# Substitutions in a minibinder against a Lysobacter DUF2059 protein

The target was a DUF2059 domain-containing protein from an unclassified Lysobacter.

Target sequence: MLQDIIKTGGAALLSIALSCPAWAAGAPPASQTAKAMASAYVADFKDMLRDQEDISPPERACIERIPDTAVLDAMQDVIAATLNPNELDQLERFYASPEGQRVFAIYRRWGDKENPPSDAELEEILPLIKSKTQTKLFDATSFQSLGSIKVMDAFYPVLARCSLSG

Starting binder sequence: MYKGFKKDLEKLVKNLVELLKRMGVDVTEEEVRKFAYEKAFKAYEVLKDSGLTPNEIKAFLLVDARIQTIFYFVNR

A model of the two together, with the target as the first chain:
Amino acid sequence: MLQDIIKTGGAALLSIALSCPAWAAGAPPASQTAKAMASAYVADFKDMLRDQEDISPPERACIERIPDTAVLDAMQDVIAATLNPNELDQLERFYASPEGQRVFAIYRRWGDKENPPSDAELEEILPLIKSKTQTKLFDATSFQSLGSIKVMDAFYPVLARCSLSG
Amino acid sequence: MYKGFKKDLEKLVKNLVELLKRMGVDVTEEEVRKFAYEKAFKAYEVLKDSGLTPNEIKAFLLVDARIQTIFYFVNR
């Protein structure tokens, strides 16, 4: 019995130990806020490129394979550097919630011509995204800010692999 | 400015007006155009010396203008 208790306690302690010293063990896991923002960024970028007339079929196929996580680490860093702890906590609670996950799912479809959001979905999300903190989040990742340069710098090597300039 | 910039931005403005009205946000095409153009020009000032290709600059400008415009009008 003592051996079984020690083994169970050891597994629980190991799990706790893996979660505690984020600053000592490397970068923390990406937040739900950063995941939502990074995924929306990539989806919007792909949507804008689908409309461009001078992208070849091989380049388009390459762009479509870009993962939703392509700018995740840069997005995480920008968000963490720009918002205060209370704002970060508010956003994280929202984007981790069922309501936030639904807003995120709709964000990814804003430019989707094959499966656009319905009128009901758009009306549903309006009260969920009316927030000064949401505005500040999107301003922090705007190209008028230093944060957008970090996101762009992370994205540029990924785009370069697709040889967009031919 | 890249070739076709105004064409691409006008298409974005029309799509944004439609999207915002479907969300129940009361907007005019003129006010959406003014805001989106302002944001796109400001983003171009950041990106013009970035080393990006014209197609990359185009995509980044339009993404930024779309996102900024939606959240401005939803939250004004």
């Amino acid at each position: 019995m003592l051996q079984d208790i020690i083994k169970t306690g050891g597994a629980a302690l190991l799990s706790i130990a893996l979660s505690c010293p984020a600053w000592a063990a490397g970068a923390p896991p990406a937040s739900q806020t950063a995941k939502a923002m990074a995924s929306a960024y990539v989806a919007d970028f792909k949507d804008m490129l689908r409309d461009q007339e001078d992208i070849s079929p091989p380049e388009r196929a390459c762009i479509e394979r870009i993962p939703d996580t392509a700018v995740l680490d840069a997005m995480q860093d920008v968000i963490a550097a720009t918002l205060n702890p209370n704002e970060l906590d508010q956003l994280e609670r929202f984007y981790a919630s069922p309501e936030g996950q639904r807003v995120f799912a709709i964000y990814r479809r804003w430019g989707d011509k094959e499966n656009p959001p319905s009128d009901a979905e758009l009306e549903e999300i309006l009260p969920l995204i009316k927030s000064k903190t949401q505005t500040k989040l999107f301003d922090a990742t705007s190209f008028q800010s230093l944060g957008s340069i970090k996101v762009m710098d992370a994205f540029y090597p990924v785009l370069a692999r697709c040889s967009l300039s031919g | 400015m890249y070739k076709g910039f105004k064409k691409d931005l006008e298409k974005l403005v029309k799509n944004l007006v439609e999207l915002l009205k479907r969300m129940g946000v009361d907007v005019t095409e003129e006010e959406v155009r003014k805001f989106a153009y302002e944001k796109a020009f400001k983003a171009y000032e950041v990106l013009k010396d970035s080393g990006l290709t014209p197609n990359e600059i185009k995509a980044f400008l339009l993404v930024d203008a779309r996102i900024q415009t939606i959240f401005y009008f939803v939250n004004r």

All structures and binding outcomes described here were computed, and none was measured.

## Round 1: I70V

Binder I70, in helix 3, lay against target W110. Shortening it to valine left the ranking essentially unchanged, so the starting sequence remained the working design. Valine still reached the tryptophan, suggesting that the extra methyl group was dispensable.

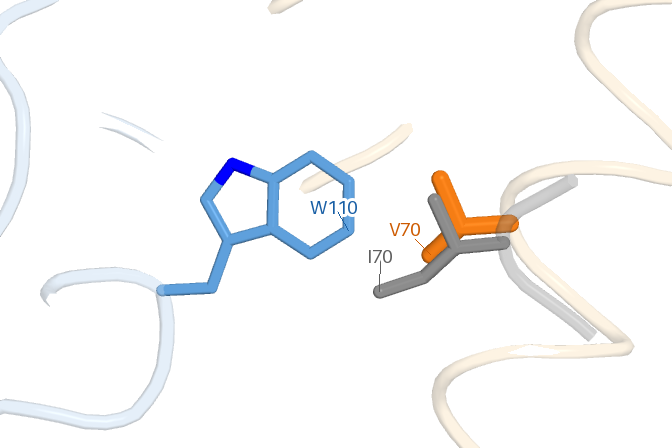
I70V beside target W110, with the old side chain in gray, the new one in orange and target residues in blue. In every panel, a dashed line is a polar contact in that particular model; the text follows the consensus of the predictions, so the two can differ.

## Round 2: K7V

Valine replaced binder K7, a helix 1 lysine that formed a salt bridge with target E53. Predicted affinity held steady, and lysine was retained. V7 found no stable partner, so the ion pair probably contributed little.

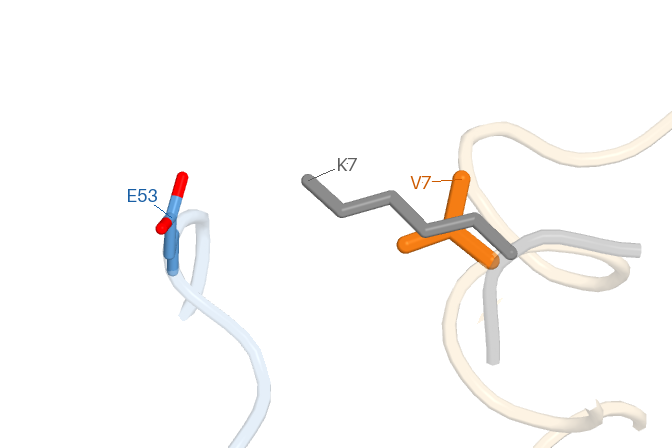
K7V with target E53.

## Round 3: K39V

In helix 2, binder K39 hydrogen-bonded through its backbone to target Q144. With valine here, the binder was predicted to bind far more tightly, and K39V entered the working design.

V39 itself made no lasting contact, but binder P54, N55 and F71 gained contacts with target G166, S165 and T135, respectively, while some others disappeared. The binder may have settled differently, although the contacts do not readily explain so large a gain.

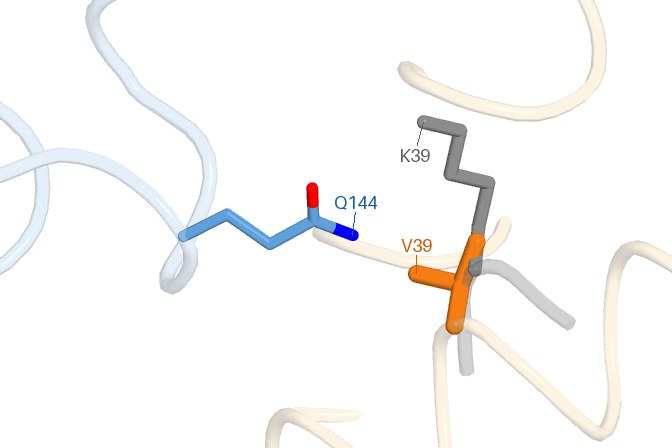
K39V with target Q144.

## Round 4: L12Y+V74Q

Binder L12 in helix 1 touched target M48, and V74 in helix 3 rested on target I129 and K130. The double substitution ranked far worse and was discarded. No reliable binding arrangement emerged. Tyrosine may have crowded its site, or polar glutamine may have suited a nonpolar contact poorly, but neither was tested alone.

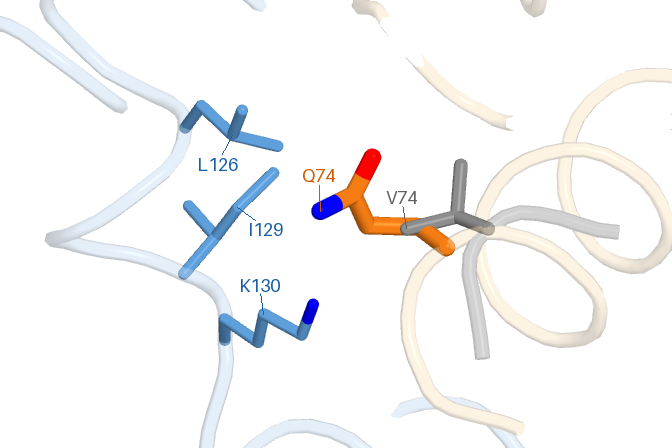
V74Q with target L126, I129 and K130.

## Round 5: Q68Y+F71L

In helix 3, binder Q68 hydrogen-bonded to the backbone of target F138 and touched S142, while binder F71 covered target I129, T135 and F138. Together these substitutions were expected to reduce affinity greatly, and neither was kept.

Y68 lay against target D139 and S142 without the hydrogen bond, and L71 reached only target F138. A bulky ring may be a poor stand-in for glutamine's amide, though the two effects could not be separated.

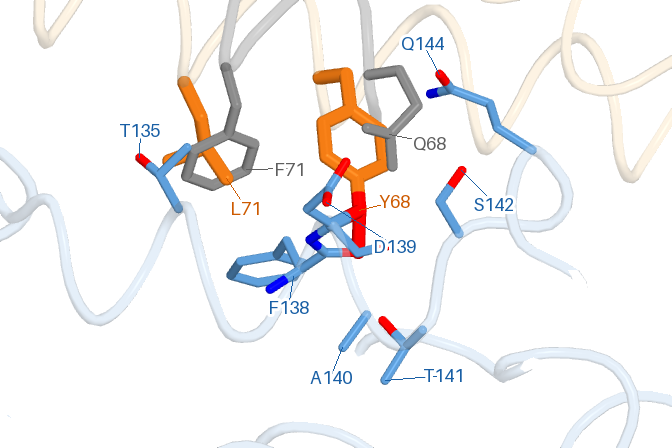
Q68Y+F71L with target T135, F138, D139 and S142.

## Round 6: N55Y

Binder N55, early in helix 3, hydrogen-bonded to target D54 and the backbone of S165. Tyrosine ranked about equally and was not adopted. It kept the bond to target D54 and leaned on D54 and I55, perhaps offsetting the lost bond to S165.

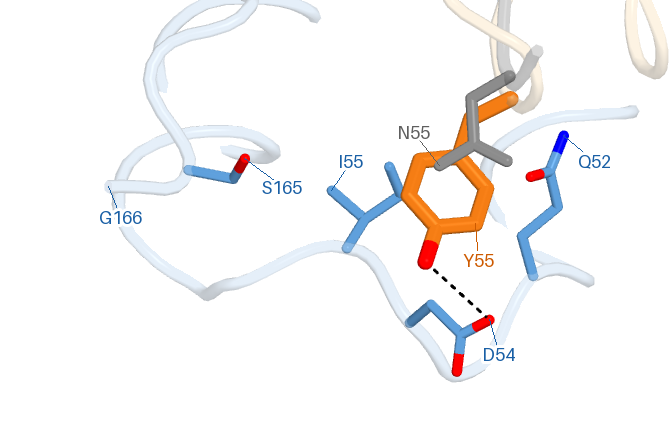
N55Y with target D54, I55 and S165.

## Round 7: R22K+N75Q

Binder R22 in helix 1 paired with target D119, touched L122 and hydrogen-bonded to the P117 backbone. Binder N75 in helix 3 hydrogen-bonded to target T135 and the I129 backbone. The pair made no appreciable difference to predicted affinity and was set aside.

K22 kept the salt bridge but not the backbone bond, while Q75 added a bond to the backbone of target S131. Binder Q68 lost its bond to target F138, so gains and losses may have balanced.

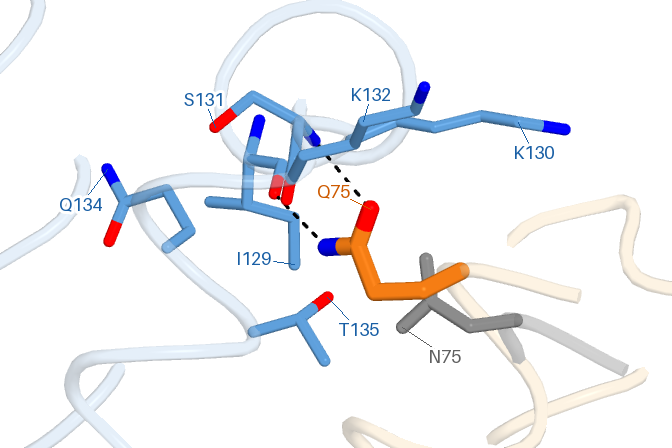
N75Q with target I129, K130, S131 and T135.

## Round 8: R22K+M23L

Lysine again replaced binder R22, the partner of target D119, while leucine replaced its neighbor M23, which touched target I129. The variant ranked level with the working design, which stayed unchanged.

The salt bridge survived, and L23 reached target W110, L122, I125 and I129. Binder F71, however, lost target I129 and T135, suggesting that packing was merely redistributed.

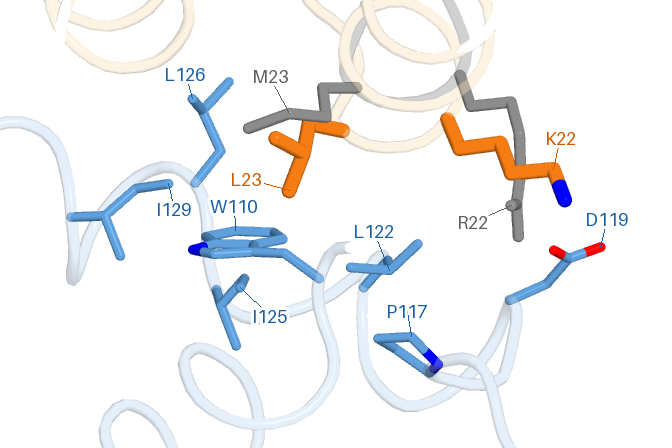
R22K+M23L with target W110, D119, L122, I125 and I129.

## Round 9: D49K

Binder D49 sat in a loop with no persistent target contact. Reversing its charge was expected to leave affinity much the same, and aspartate stayed. Lysine also found no partner, consistent with a position outside the interface.

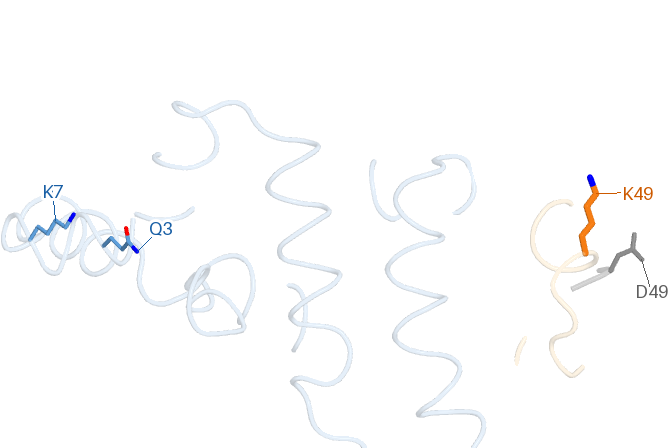
D49K with target Q3 and K7.

## Round 10: A43L

Binder A43 in helix 2 rested against target F143. The leucine variant was predicted to bind more weakly and was dropped. L43 touched target F143 and Q144, but binder L47 lost its own contact with that phenylalanine. The larger side chain probably crowded a close fit.

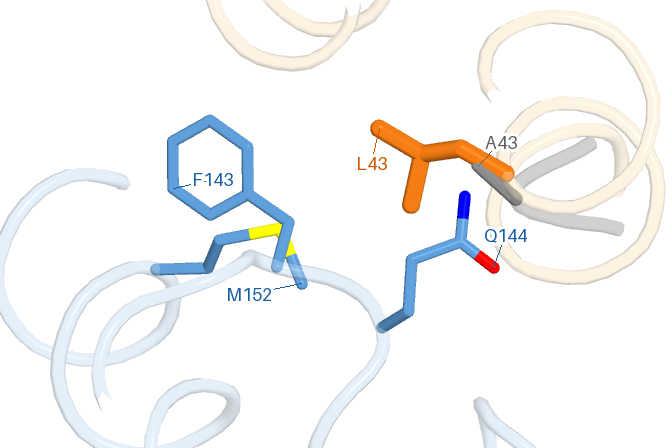
A43L with target F143, Q144 and M152.

## Round 11: Q68K

Binder Q68, which bonded to the target F138 backbone and touched S142, was now changed alone. Lysine ranked worse, so glutamine remained.

K68 formed a salt bridge with target D139 and a hydrogen bond with S142, but lost the backbone bond. That bond had also disappeared without a net penalty in round 7, so glutamine's overall size and neutrality may have mattered as well.

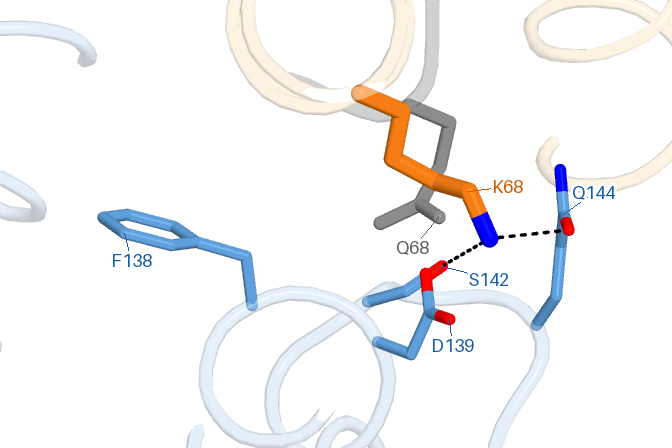
Q68K with target F138, D139, S142 and Q144.

## Round 12: N15F+I70V

Binder N15 in helix 1 had no stable partner, while I70 now touched target W110 and I129. The combination was expected to enhance affinity, and both substitutions joined the working design.

F15 and V70 both met target W110, plausibly covering more of its broad indole ring. The neutral result of round 1 pointed toward N15F as the cause, but that test had used an earlier background.

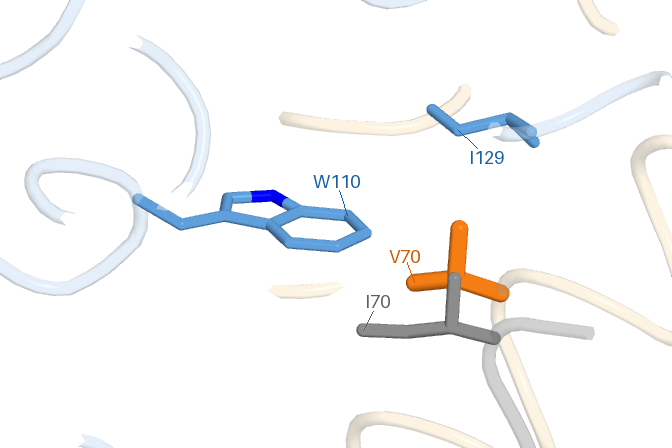
I70V with target W110 and I129.

## Round 13: F71V

Binder F71 spanned target I129, Q134, T135 and F138. Valine ranked better and was carried forward, although it retained only target T135 and F138.

A compact side chain may have let helix 3 sit more comfortably. Leucine had also reduced the bulk here in round 5, but any benefit could have been masked by Q68Y.

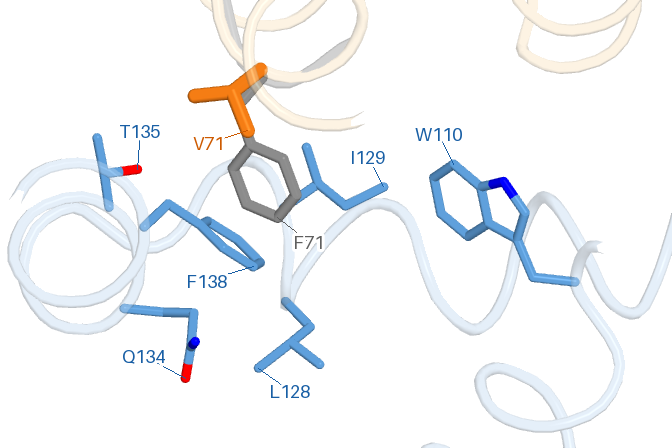
F71V with target I129, Q134, T135 and F138.

## Round 14: E56D+V63A

In helix 3, binder E56 touched target F45 and L159, and binder V63 touched target D44 and M48. With both shortened, the binder was predicted to bind more tightly and became the working design.

D56 kept both partners despite lying near the like charge of target E59, and A63 kept only target D44. Binder I67 gained target Y107 and W110, hinting at a closer approach of the helix. Neither substitution could be credited alone.

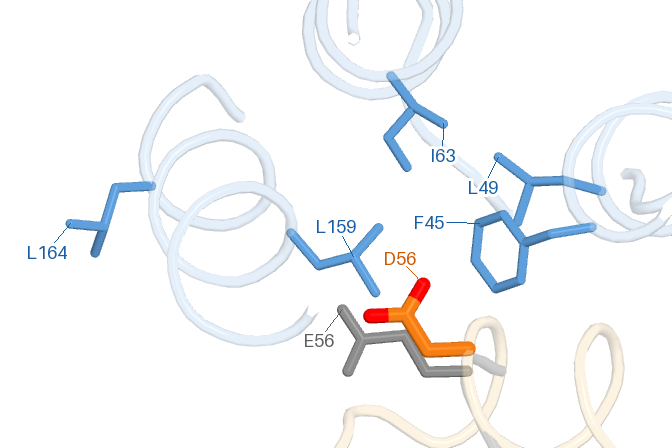
E56D with target F45, L49 and L159.

## Round 15: K11L

Binder K11 in helix 1 had originally paired with target D51 but by now had no consistent contact. Leucine produced a similar ranking and was not kept. It too stayed clear of the target, so its nonpolar surface presumably had little to cover.

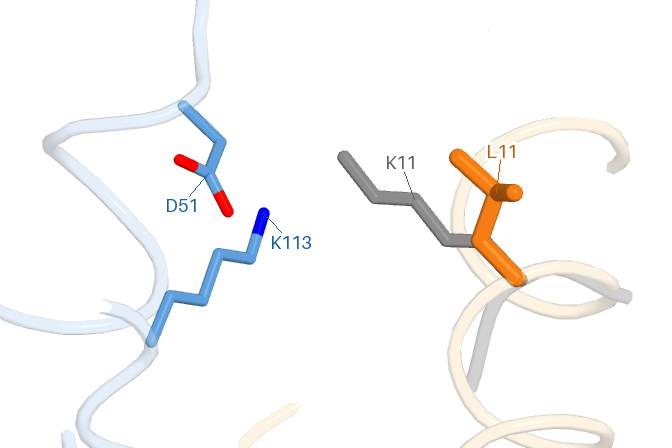
K11L with target D51 and K113.

## Round 16: K11H+K42N

Histidine replaced the unengaged binder K11, and asparagine replaced helix 2 residue K42, which lay along target Q144. The pair was expected to reduce affinity and was rejected.

H11 made no stable contact, and N42 still touched target Q144. Binder D56 and D64 lost contacts with target L159 and S142, respectively, but the cause of the decline remained unclear.

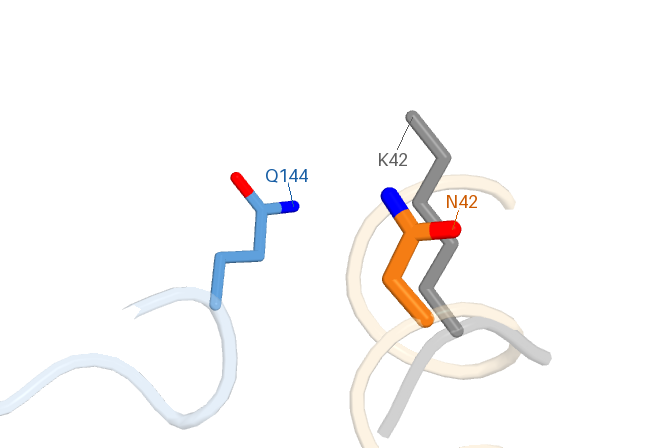
K42N with target Q144.

## The design with N15F+K39V+E56D+V63A+I70V+F71V

The working design from round 14 was the best overall. It ranked far better than the start, and its interface was predicted with confidence.

Final binder sequence: MYKGFKKDLEKLVKFLVELLKRMGVDVTEEEVRKFAYEVAFKAYEVLKDSGLTPNDIKAFLLADARIQTVVYFVNR

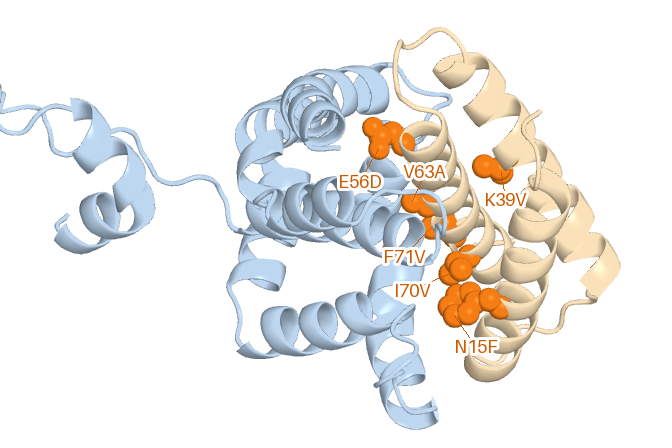
The final complex, with the target in pale blue, the binder in pale orange and side chains that differ from the start as orange spheres.

## What the predictions favored

Helix 3 carried most of the modelled interface. Binder F60 sat among target Y41, F45, F143, M152, F155 and L159, a site suited to a large aromatic group, though no alternative was tried. Nonpolar binder residues L19, I67 and V70 gathered around target W110, with F15 finally beside target G111, while binder M23 and V74 covered the patch around target L126.

Polar groups complemented this packing. Binder R22 and R66 supplied positive charge to target D119 and to D44 and D47, respectively, and binder D64 and Q68 hydrogen-bonded to the target backbone.

In the binder, the predictions favored glutamine at 68 and compact side chains at 39, 43 and 71, along with the pairs F15 with V70 and D56 with A63. They disfavored leucine at 43, lysine at 68 and the combinations L12Y+V74Q, Q68Y+F71L and K11H+K42N. Overall, they appeared to reward a close, uncrowded fit more than extra bulk or added salt bridges.